The target is an LRAT domain-containing protein from Cichlidae, possibly just one domain of it.

Target sequence: SHLFYFQYTFGDIISFRRKCAKTKITYKHFAVYVGTKNLFGQGEDKDIFHRIYKPTDGKYCVFESLTNEGEHAKENYLDKKLTPSSQADIIKHIKVMANETHCGKYDLLLNNCEHLATYVRYGKAYFKQVCDNNIVLCLLVR

Starting minibinder: NLSKEEIVKKIKENPDEAHDLYMEWKDTEDDKEIRKQFKEKFGLDLDIDKVIEAFSKFDPKGKSLKDFLIFLVLN

This is the structural model for those sequences.
């Protein structure tokens, strides 16, 4: 269908809407679009890169398929404040973080999915959701 | 019953496990077993109302989940 049209470009941050079961407040999970050209040897069907809190085969920074992640949208919210890295630098950032030594263990507040996505696109890690106490509470209590 | 200082020490000694069990606790609706595991390992019974209250006094900027857990114990 038309959902196959070009919604994302390499290096775009993608948000996935999540809902806190206890508070019903929505929050966002973040990933980076890496496309279907298999630039990292991950497989053509694995078109996002993100940090996950439950590791897969001991890895926290992983390539996965966008179609497995549910409702999503483009989320380049820092483009107005920061210059995105070049494609070559974004590739370098992903290669660095695909190494588990550099990715590090997921931390809900200090080393989460938003930190990875912003580091990859801009070269610096940001946690904008920390400015909304209701969202941070939702993340703490689900 | 451990003292607050002993609980903090246990969290500091095993912060990755504290993080992982906390993450499982917050994602589990029937939380009896996870609460038991957390209390056995760290001496703290996780309580949603106490977490909400502690967060109301906590500044999360620049802090890890370990930092919040220590704040929760001491406050």
């Amino acid at each position: 269908s038309h959902l196959f049209y070009f919604q994302y470009t390499f290096g775009d941050i993608i948000s996935f809407r999540r809902k806190c079961a206890k508070t019903k407040i929505t929050y966002k999970h973040f990933a980076v679009y890496v496309g279907t050209k298999n630039l990292f040897g991950q497989g053509e069907d694995k078109d996002i890169f993100h940090r996950i809190y439950k590791p897969t085969d001991g890895k926290y920074c992983v390539f996965e398929s966008l179609t497995n992640e549910g409702e999503h949208a483009k989320e380049n919210y820092l483009d107005k404040k920061l210059t995105p890295s070049s494609q070559a630098d974004i590739i370098k950032h992903i290669k660095v973080m695909a190494n588990e030594t550099h990715c590090g263990k997921y931390d809900l507040l200090l080393n989460n999915c938003e930190h990875l996505a912003t580091y990859v696109r801009y070269g610096k890690a940001y946690f904008k959701q920390v400015c909304d106490n209701n969202i941070v509470l939702c993340l703490l209590v689900r | 019953n451990l003292s607050k200082e002993e609980i903090v020490k246990k969290i500091k000694e095993n912060p990755d496990e504290a993080h992982d069990l906390y993450m499982e606790w917050k994602d589990t609706e029937d939380d009896k077993e996870i609460r038991k595991q957390f209390k056995e390992k760290f001496g703290l019974d996780l309580d949603i109302d106490k977490v909400i209250e502690a967060f109301s006094k906590f500044d999360p900027k620049g802090k890890s989940l370990k930092d919040f857990l220590i704040f929760l114990v001491l406050n």

Nothing here is measured: structures and outcomes alike are computed predictions.

Round 1. Could you assess whether L2->F, D27->M and I48->Y are predicted to make the starting design a better or a worse binder? Binder D27 hydrogen-bonds to target Y53 and salt-bridges to R142, I48 rests against target K22 and V141, and L2 makes no lasting contact.

Prediction: A worse binder. The variant has no reliable placement on the target, and no mutation can be blamed alone.

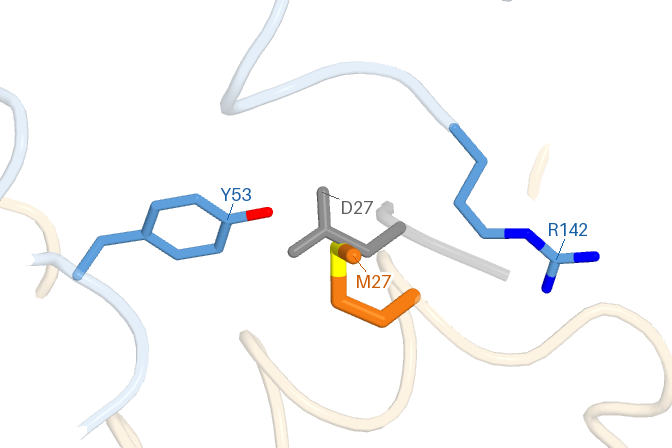
D27->M beside target Y53 and R142, with the old side chain gray, the new one orange and target residues blue, as in all close-ups. Dashes in these pictures mark polar contacts in a single prediction; the description keeps to bonds found in a majority of the models.

Round 2. Would the K10->R, K26->L, I48->Y variant be predicted to bind better or worse than the running best? Binder K26, in helix 2, lies against target L108 and V141; I48, in helix 4, meets target K22 and V141; K10 is uninvolved.

Prediction: Better, and all three carry forward. Y48 rests on target K22 and T23, L26 brushes target C20, K22, L108 and L137, and R10 stays clear. Leucine probably suits these largely nonpolar surroundings better than lysine, though its share of the gain is unknown.

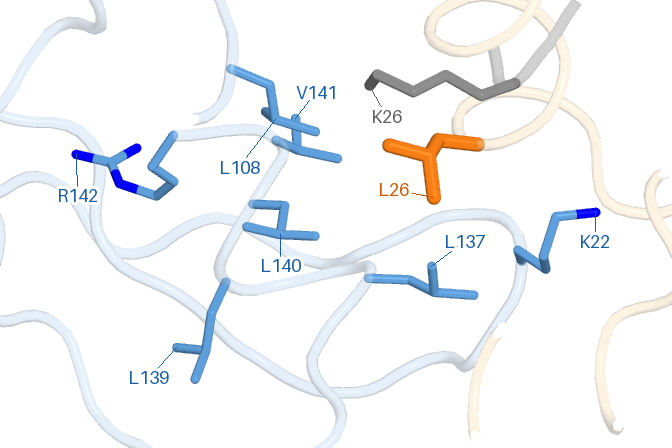
K26->L among target K22, L108, L137 and V141.

Round 3. Do F58->L, K63->L and L65->F strengthen or weaken the modelled complex? Binder loop residues F58 and K63 graze target L109, K63 also L110, and L65's backbone hydrogen-bonds to target D107.

Prediction: They weaken it. No dependable arrangement emerges, so contacts cannot explain why.

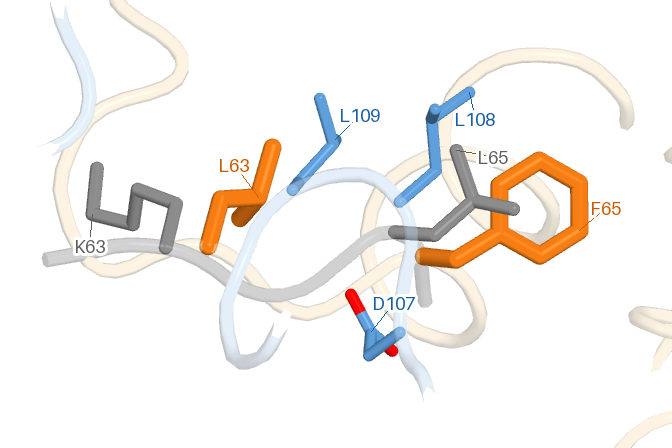
L65->F and K63->L near target D107, L108 and L109.

Round 4. Are D27->G, E29->F, F55->L and K63->A expected to make a better or a worse binder? Binder E29 salt-bridges to target K24, and F55 covers target L109, V136 and L140. D27 skims target A21, Y53 and K54, and K63 skims target L109 and L110.

Prediction: A far worse binder, with no trustworthy placement. Possible costs are the removed charge, a smaller hydrophobic side chain at 55 and a helix-loosening glycine.

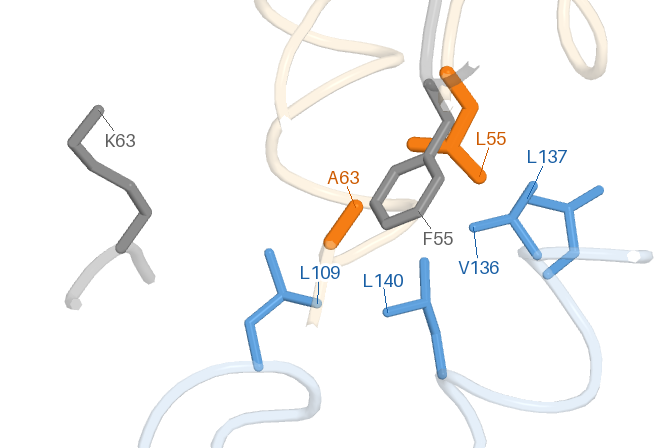
F55->L and K63->A, overlaid on the earlier design's pose, with target L109, V136 and L140.

Round 5. Is the L26->R, D31->V, Y48->F, G62->L variant predicted to bind better or worse? Binder D31 salt-bridges to target K22, and Y48 leans on target K22 and T23. L26 brushes target C20, K22, L108 and L137, while G62 grazes target L110.

Prediction: Far worse, and its position is uncertain. Removing an acid and adding arginine near the positive target K22 may be unfavorable.

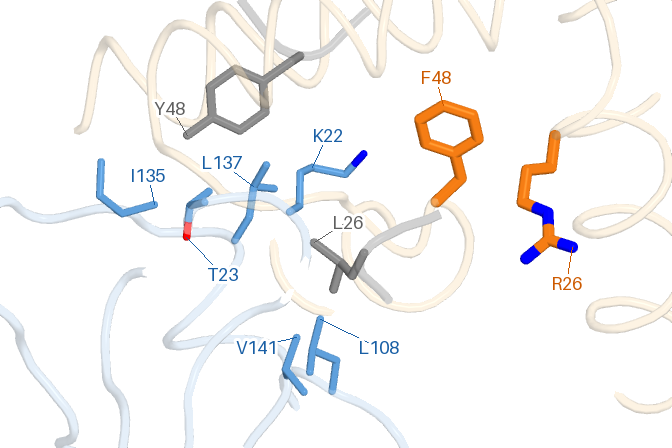
Y48->F and L26->R, overlaid on the earlier design's pose, with target K22, T23 and L108.

Round 6. Do I7->T, D27->M, K32->S and K61->E strengthen or weaken the computed complex? Only binder D27 reaches the target, lightly, at A21, Y53 and K54.

Prediction: They strengthen it, and all four are kept. M27 grazes target A21 and Y53, and the others remain off the interface, so contacts explain little. D27->M and I48->Y, both in round 1's weaker variant, now coexist: a group's outcome need not apply to each member.

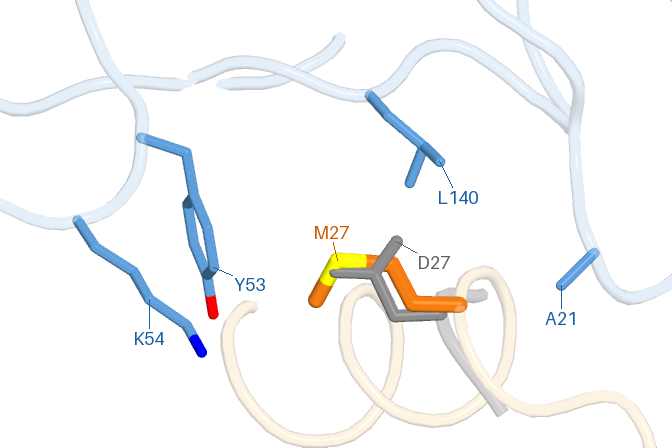
D27->M near target A21, Y53 and K54.

Round 7. Are W25->Y, L26->Q and M27->N predicted to give a better or a worse binder? In helix 2, binder W25 lies along target K22 and bonds to it through the backbone. L26 lightly meets target C20, K22, L108, C138 and L139, and M27 grazes target A21 and Y53.

Prediction: A worse binder. Y25 retains target K22 and adds L137, Q26 meets target L137 and V141, and N27 hydrogen-bonds to target Y53. Burying polar amides may cost more than that bond returns.

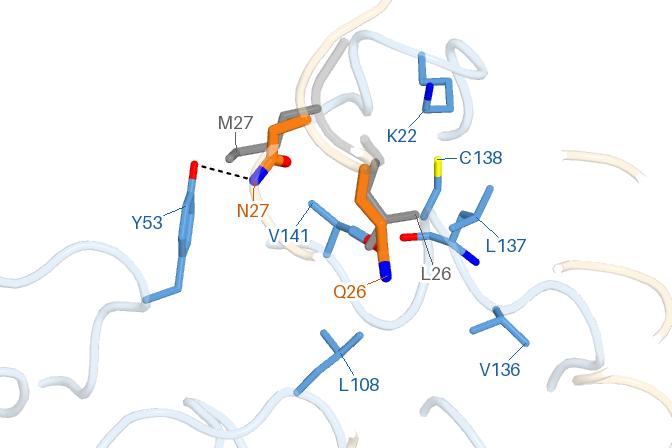
L26->Q and M27->N with target Y53, L137 and V141.

Round 8. Would the Y22->I, P60->M, K63->W, S64->R variant be expected to bind better or worse? Binder Y22 grazes target L108. In the binder's loop, P60 contacts target V130, S64 contacts L110, and K63 skims L109 and L110.

Prediction: Far worse, without a credible placement. Bulkier side chains may crowd the loop, and losing proline may loosen it.

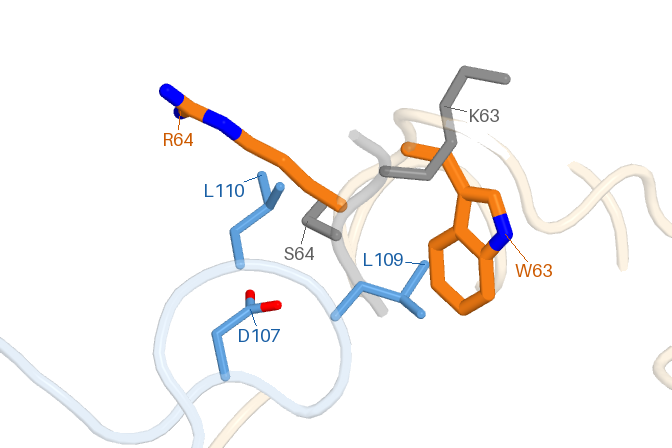
S64->R and K63->W near target D107, L109 and L110.

Round 9. Do V8->A, H19->N and Y22->F strengthen or weaken the modelled complex? Binder H19 contacts target Y53, Y106 and D107 and hydrogen-bonds to L108's backbone. Y22 grazes target L108, and V8 is off the interface.

Prediction: They strengthen it greatly, and all three carry forward. N19 merely brushes target K105 and D107, and A8 stays clear. However, F22 now meets target L139, binder M23 gains target Y106, and binder L26 settles against target L108 and L139. A smaller residue at 19 and no hydroxyl at 22 may together let helix 2 seat more closely.

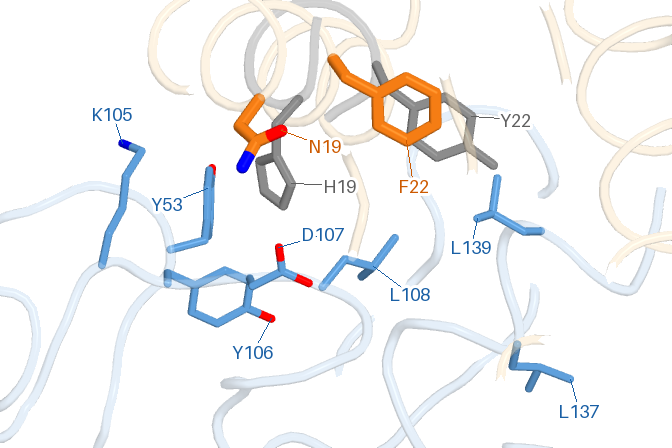
H19->N and Y22->F with target K105, D107, L108 and L139.

Round 10. Are L44->K, K66->A and V73->A expected to make a better or a worse binder? None of these binder residues steadily touches the target.

Prediction: A worse binder. The replacements stay clear too, yet binder M23, L26 and D31 lose close contact with target Y106, L108 and K22, respectively. The effect is presumably indirect, perhaps through the binder's fold.

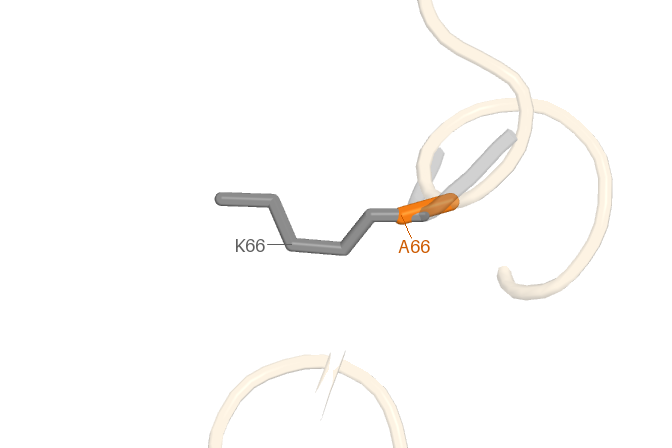
K66->A, with no target residue near enough to draw.

Round 11. Is the K12->E, T28->E, Y48->L, D59->P variant predicted to bind better or worse? Binder T28 makes a backbone hydrogen bond with target K22. Y48 rests on target K22 and T23 and now hydrogen-bonds to the backbone of C138 and V141. K12 and D59 are uninvolved.

Prediction: Far worse. L48 keeps target K22 and T23 but has no hydroxyl for those bonds, and E28 only skims target K22, Y53 and K54. Binder F22 and L26 also lose contacts. The missing hydrogen bonds probably contribute.

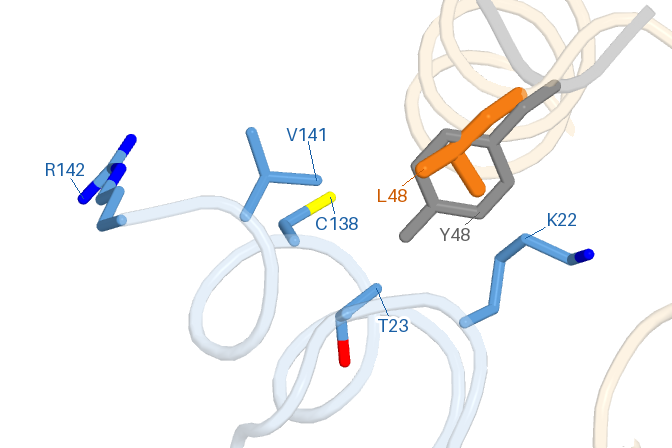
Y48->L with target K22, T23, C138 and V141.

Round 12. Do Y48->K, I52->V, K63->R and F68->V strengthen or weaken the computed complex? Binder Y48 links target K22 and T23 with C138 and V141, and I52 presses on target L139. K63 and F68 graze target L109, K63 also L110.

Prediction: They weaken it greatly. K48 retains only target K22, a like charge, while R63 and V68 remain marginal. V52 scarcely reaches target L139, which binder F22 also loses, so this hydrophobic side chain is probably less well covered.

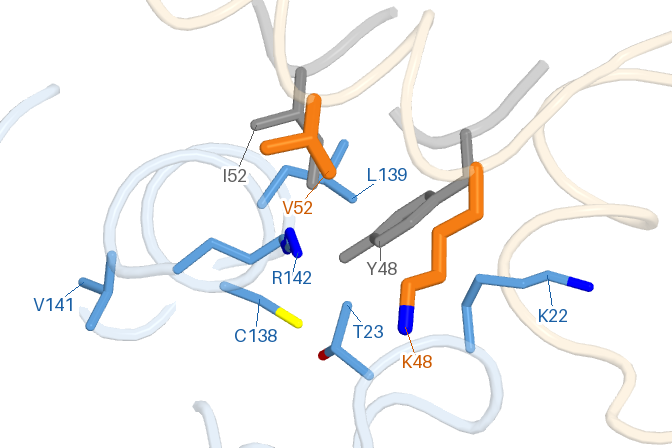
Y48->K and I52->V with target K22, C138 and L139.

Round 13. Are D20->I, E29->D and E61->D predicted to give a better or a worse binder? Binder D20 and E29 salt-bridge to target K105 and K24, respectively, and E61 brushes target Q129.

Prediction: A worse binder. I20 skims target Y53, K54, P55 and Y60, D29 shifts to target A21, and D61 still brushes target Q129. Binder D16 takes over pairing with target K105, which apparently does not offset the lost bridges and reduced contact with target L108.

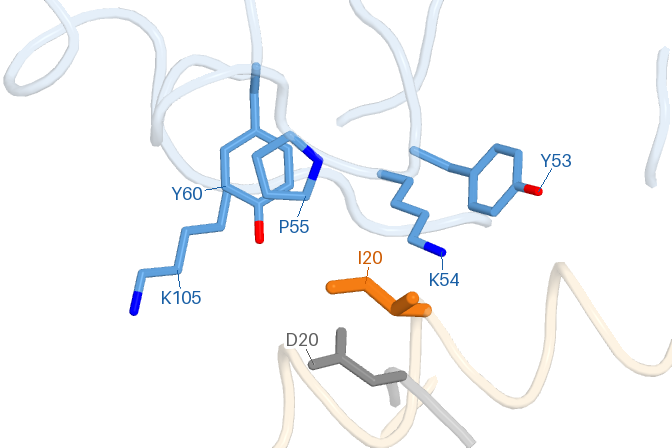
D20->I near target Y53, Y60 and K105.

Round 14. Would the E29->P, Y48->N, D49->N variant be expected to bind better or worse? Binder E29 and D49 salt-bridge to target K24 and R142, respectively, and Y48 spans target K22, T23, C138 and V141.

Prediction: Far worse. P29 meets target A21, N48 just reaches target K22, and N49 has no lasting partner. Neutral residues cannot keep the salt bridges, and asparagine is probably too short to replace tyrosine.

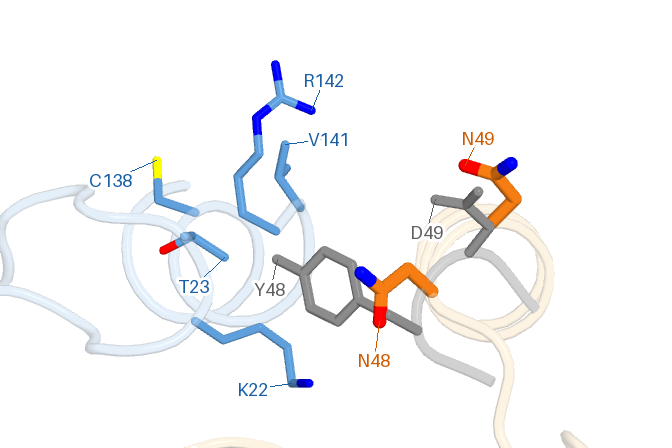
Y48->N and D49->N with target K22, V141 and R142.

Round 15. Do W25->Y, L26->K and M27->I strengthen or weaken the modelled complex? Binder W25 holds target K22, L26 nestles among target L108, I135 and L139, and M27 contacts target Y53 and I135.

Prediction: They weaken it greatly, despite a new salt bridge from binder E24 to target K54. Y25 retains target K22, K26 trades target L139 for C138, and I27 loses target I135. A charge at 26 likely fits this oily patch poorly, though W25->Y, shared with round 7, may also contribute.

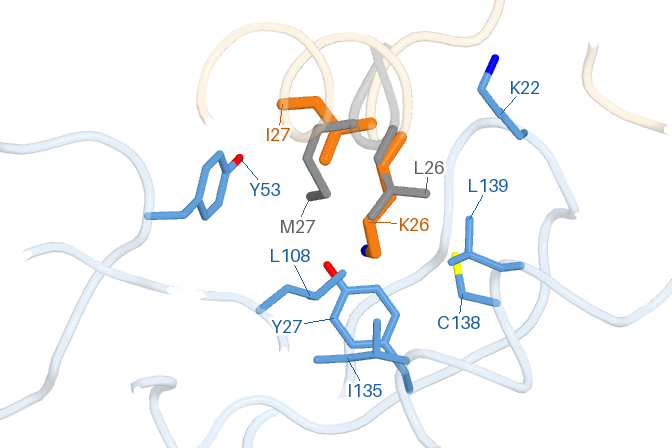
L26->K and M27->I with target Y53, L108, I135 and L139.

Round 16. Are E29->D, Y48->I, G62->P and S64->D expected to make a better or a worse binder? Binder E29 pairs with target K24, and Y48 spans target K22, T23, C138 and V141. S64 contacts target L110, which G62 grazes.

Prediction: A worse binder. D29 and D64 keep their partners, and P62 gains target L109 and a backbone bond with Q129. But I48 loses the hydrogen bonds, and binder L26 and L65 slip from target L108, which may outweigh the gains.

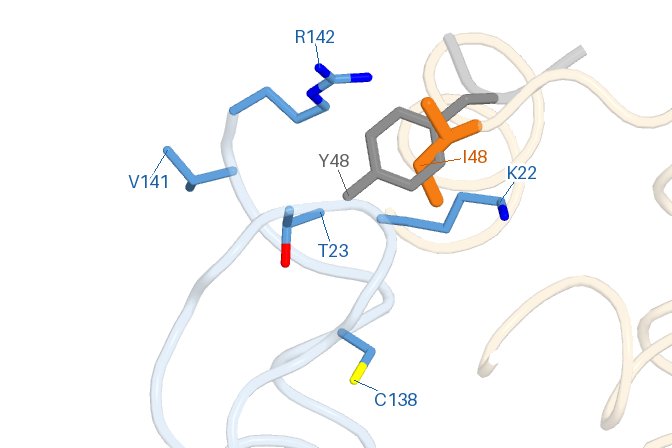
Y48->I with target K22, T23, C138 and V141.

Round 17. Is the D16->A, E29->K, F55->I, E61->R variant predicted to bind better or worse? Binder D16 contacts target K105, E29 pairs with target K24, and E61 brushes target Q129. F55 covers target L109, V136, L139 and L140.

Prediction: Far worse, with no reliable placement. Lysine at 29 could repel target K24, and isoleucine may underfill the aromatic ring's space.

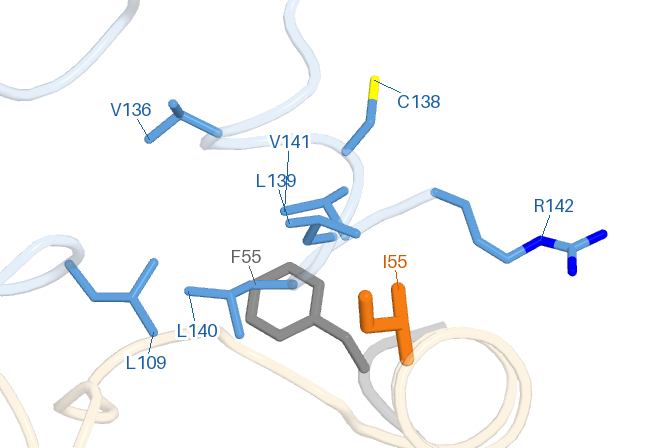
F55->I with target L109, V136, L139 and L140.

The overall best is round 9's design, which also carries the mutations of rounds 2 and 6. It is predicted to bind far better than the start, with a confidently modelled interface.

Final sequence: NLSKEETAKRIKENPDEANDLFMEWLMTEDDSEIRKQFKEKFGLDLDYDKVIEAFSKFDPEGKSLKDFLIFLVLN

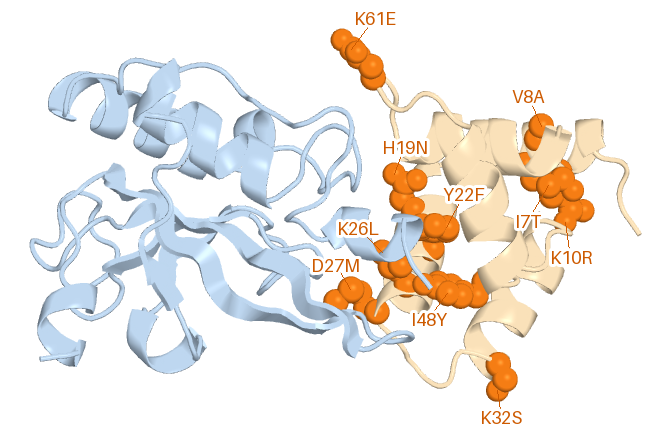
The whole final complex, target pale blue and binder pale orange, with side chains that differ from the start as orange spheres.

Since mutations always came in groups, each position's role is an inference. The predictions favor a hydrophobic center: binder F22, L26 and I52 around target L139, with M23 and M27 against target Y53, and M23, L26 and L65 against target L108. They favor an aromatic ring at binder 55, over target L109, V136, L139 and L140, and tyrosine at 48, which can lie along target K22 while hydrogen-bonding to the backbone of C138 and V141. Binder W25 and T28 add backbone bonds with target K22.

Around this center they favor acids, with binder D20, E29, D31 and D49 facing target K105, K24, K22 and R142, respectively. They disfavor variants that put polar or charged residues at binder 26, replace Y48, shrink 52 or 55, remove those acids or crowd the loop near target L110. Even mutations away from the interface can weaken predicted binding.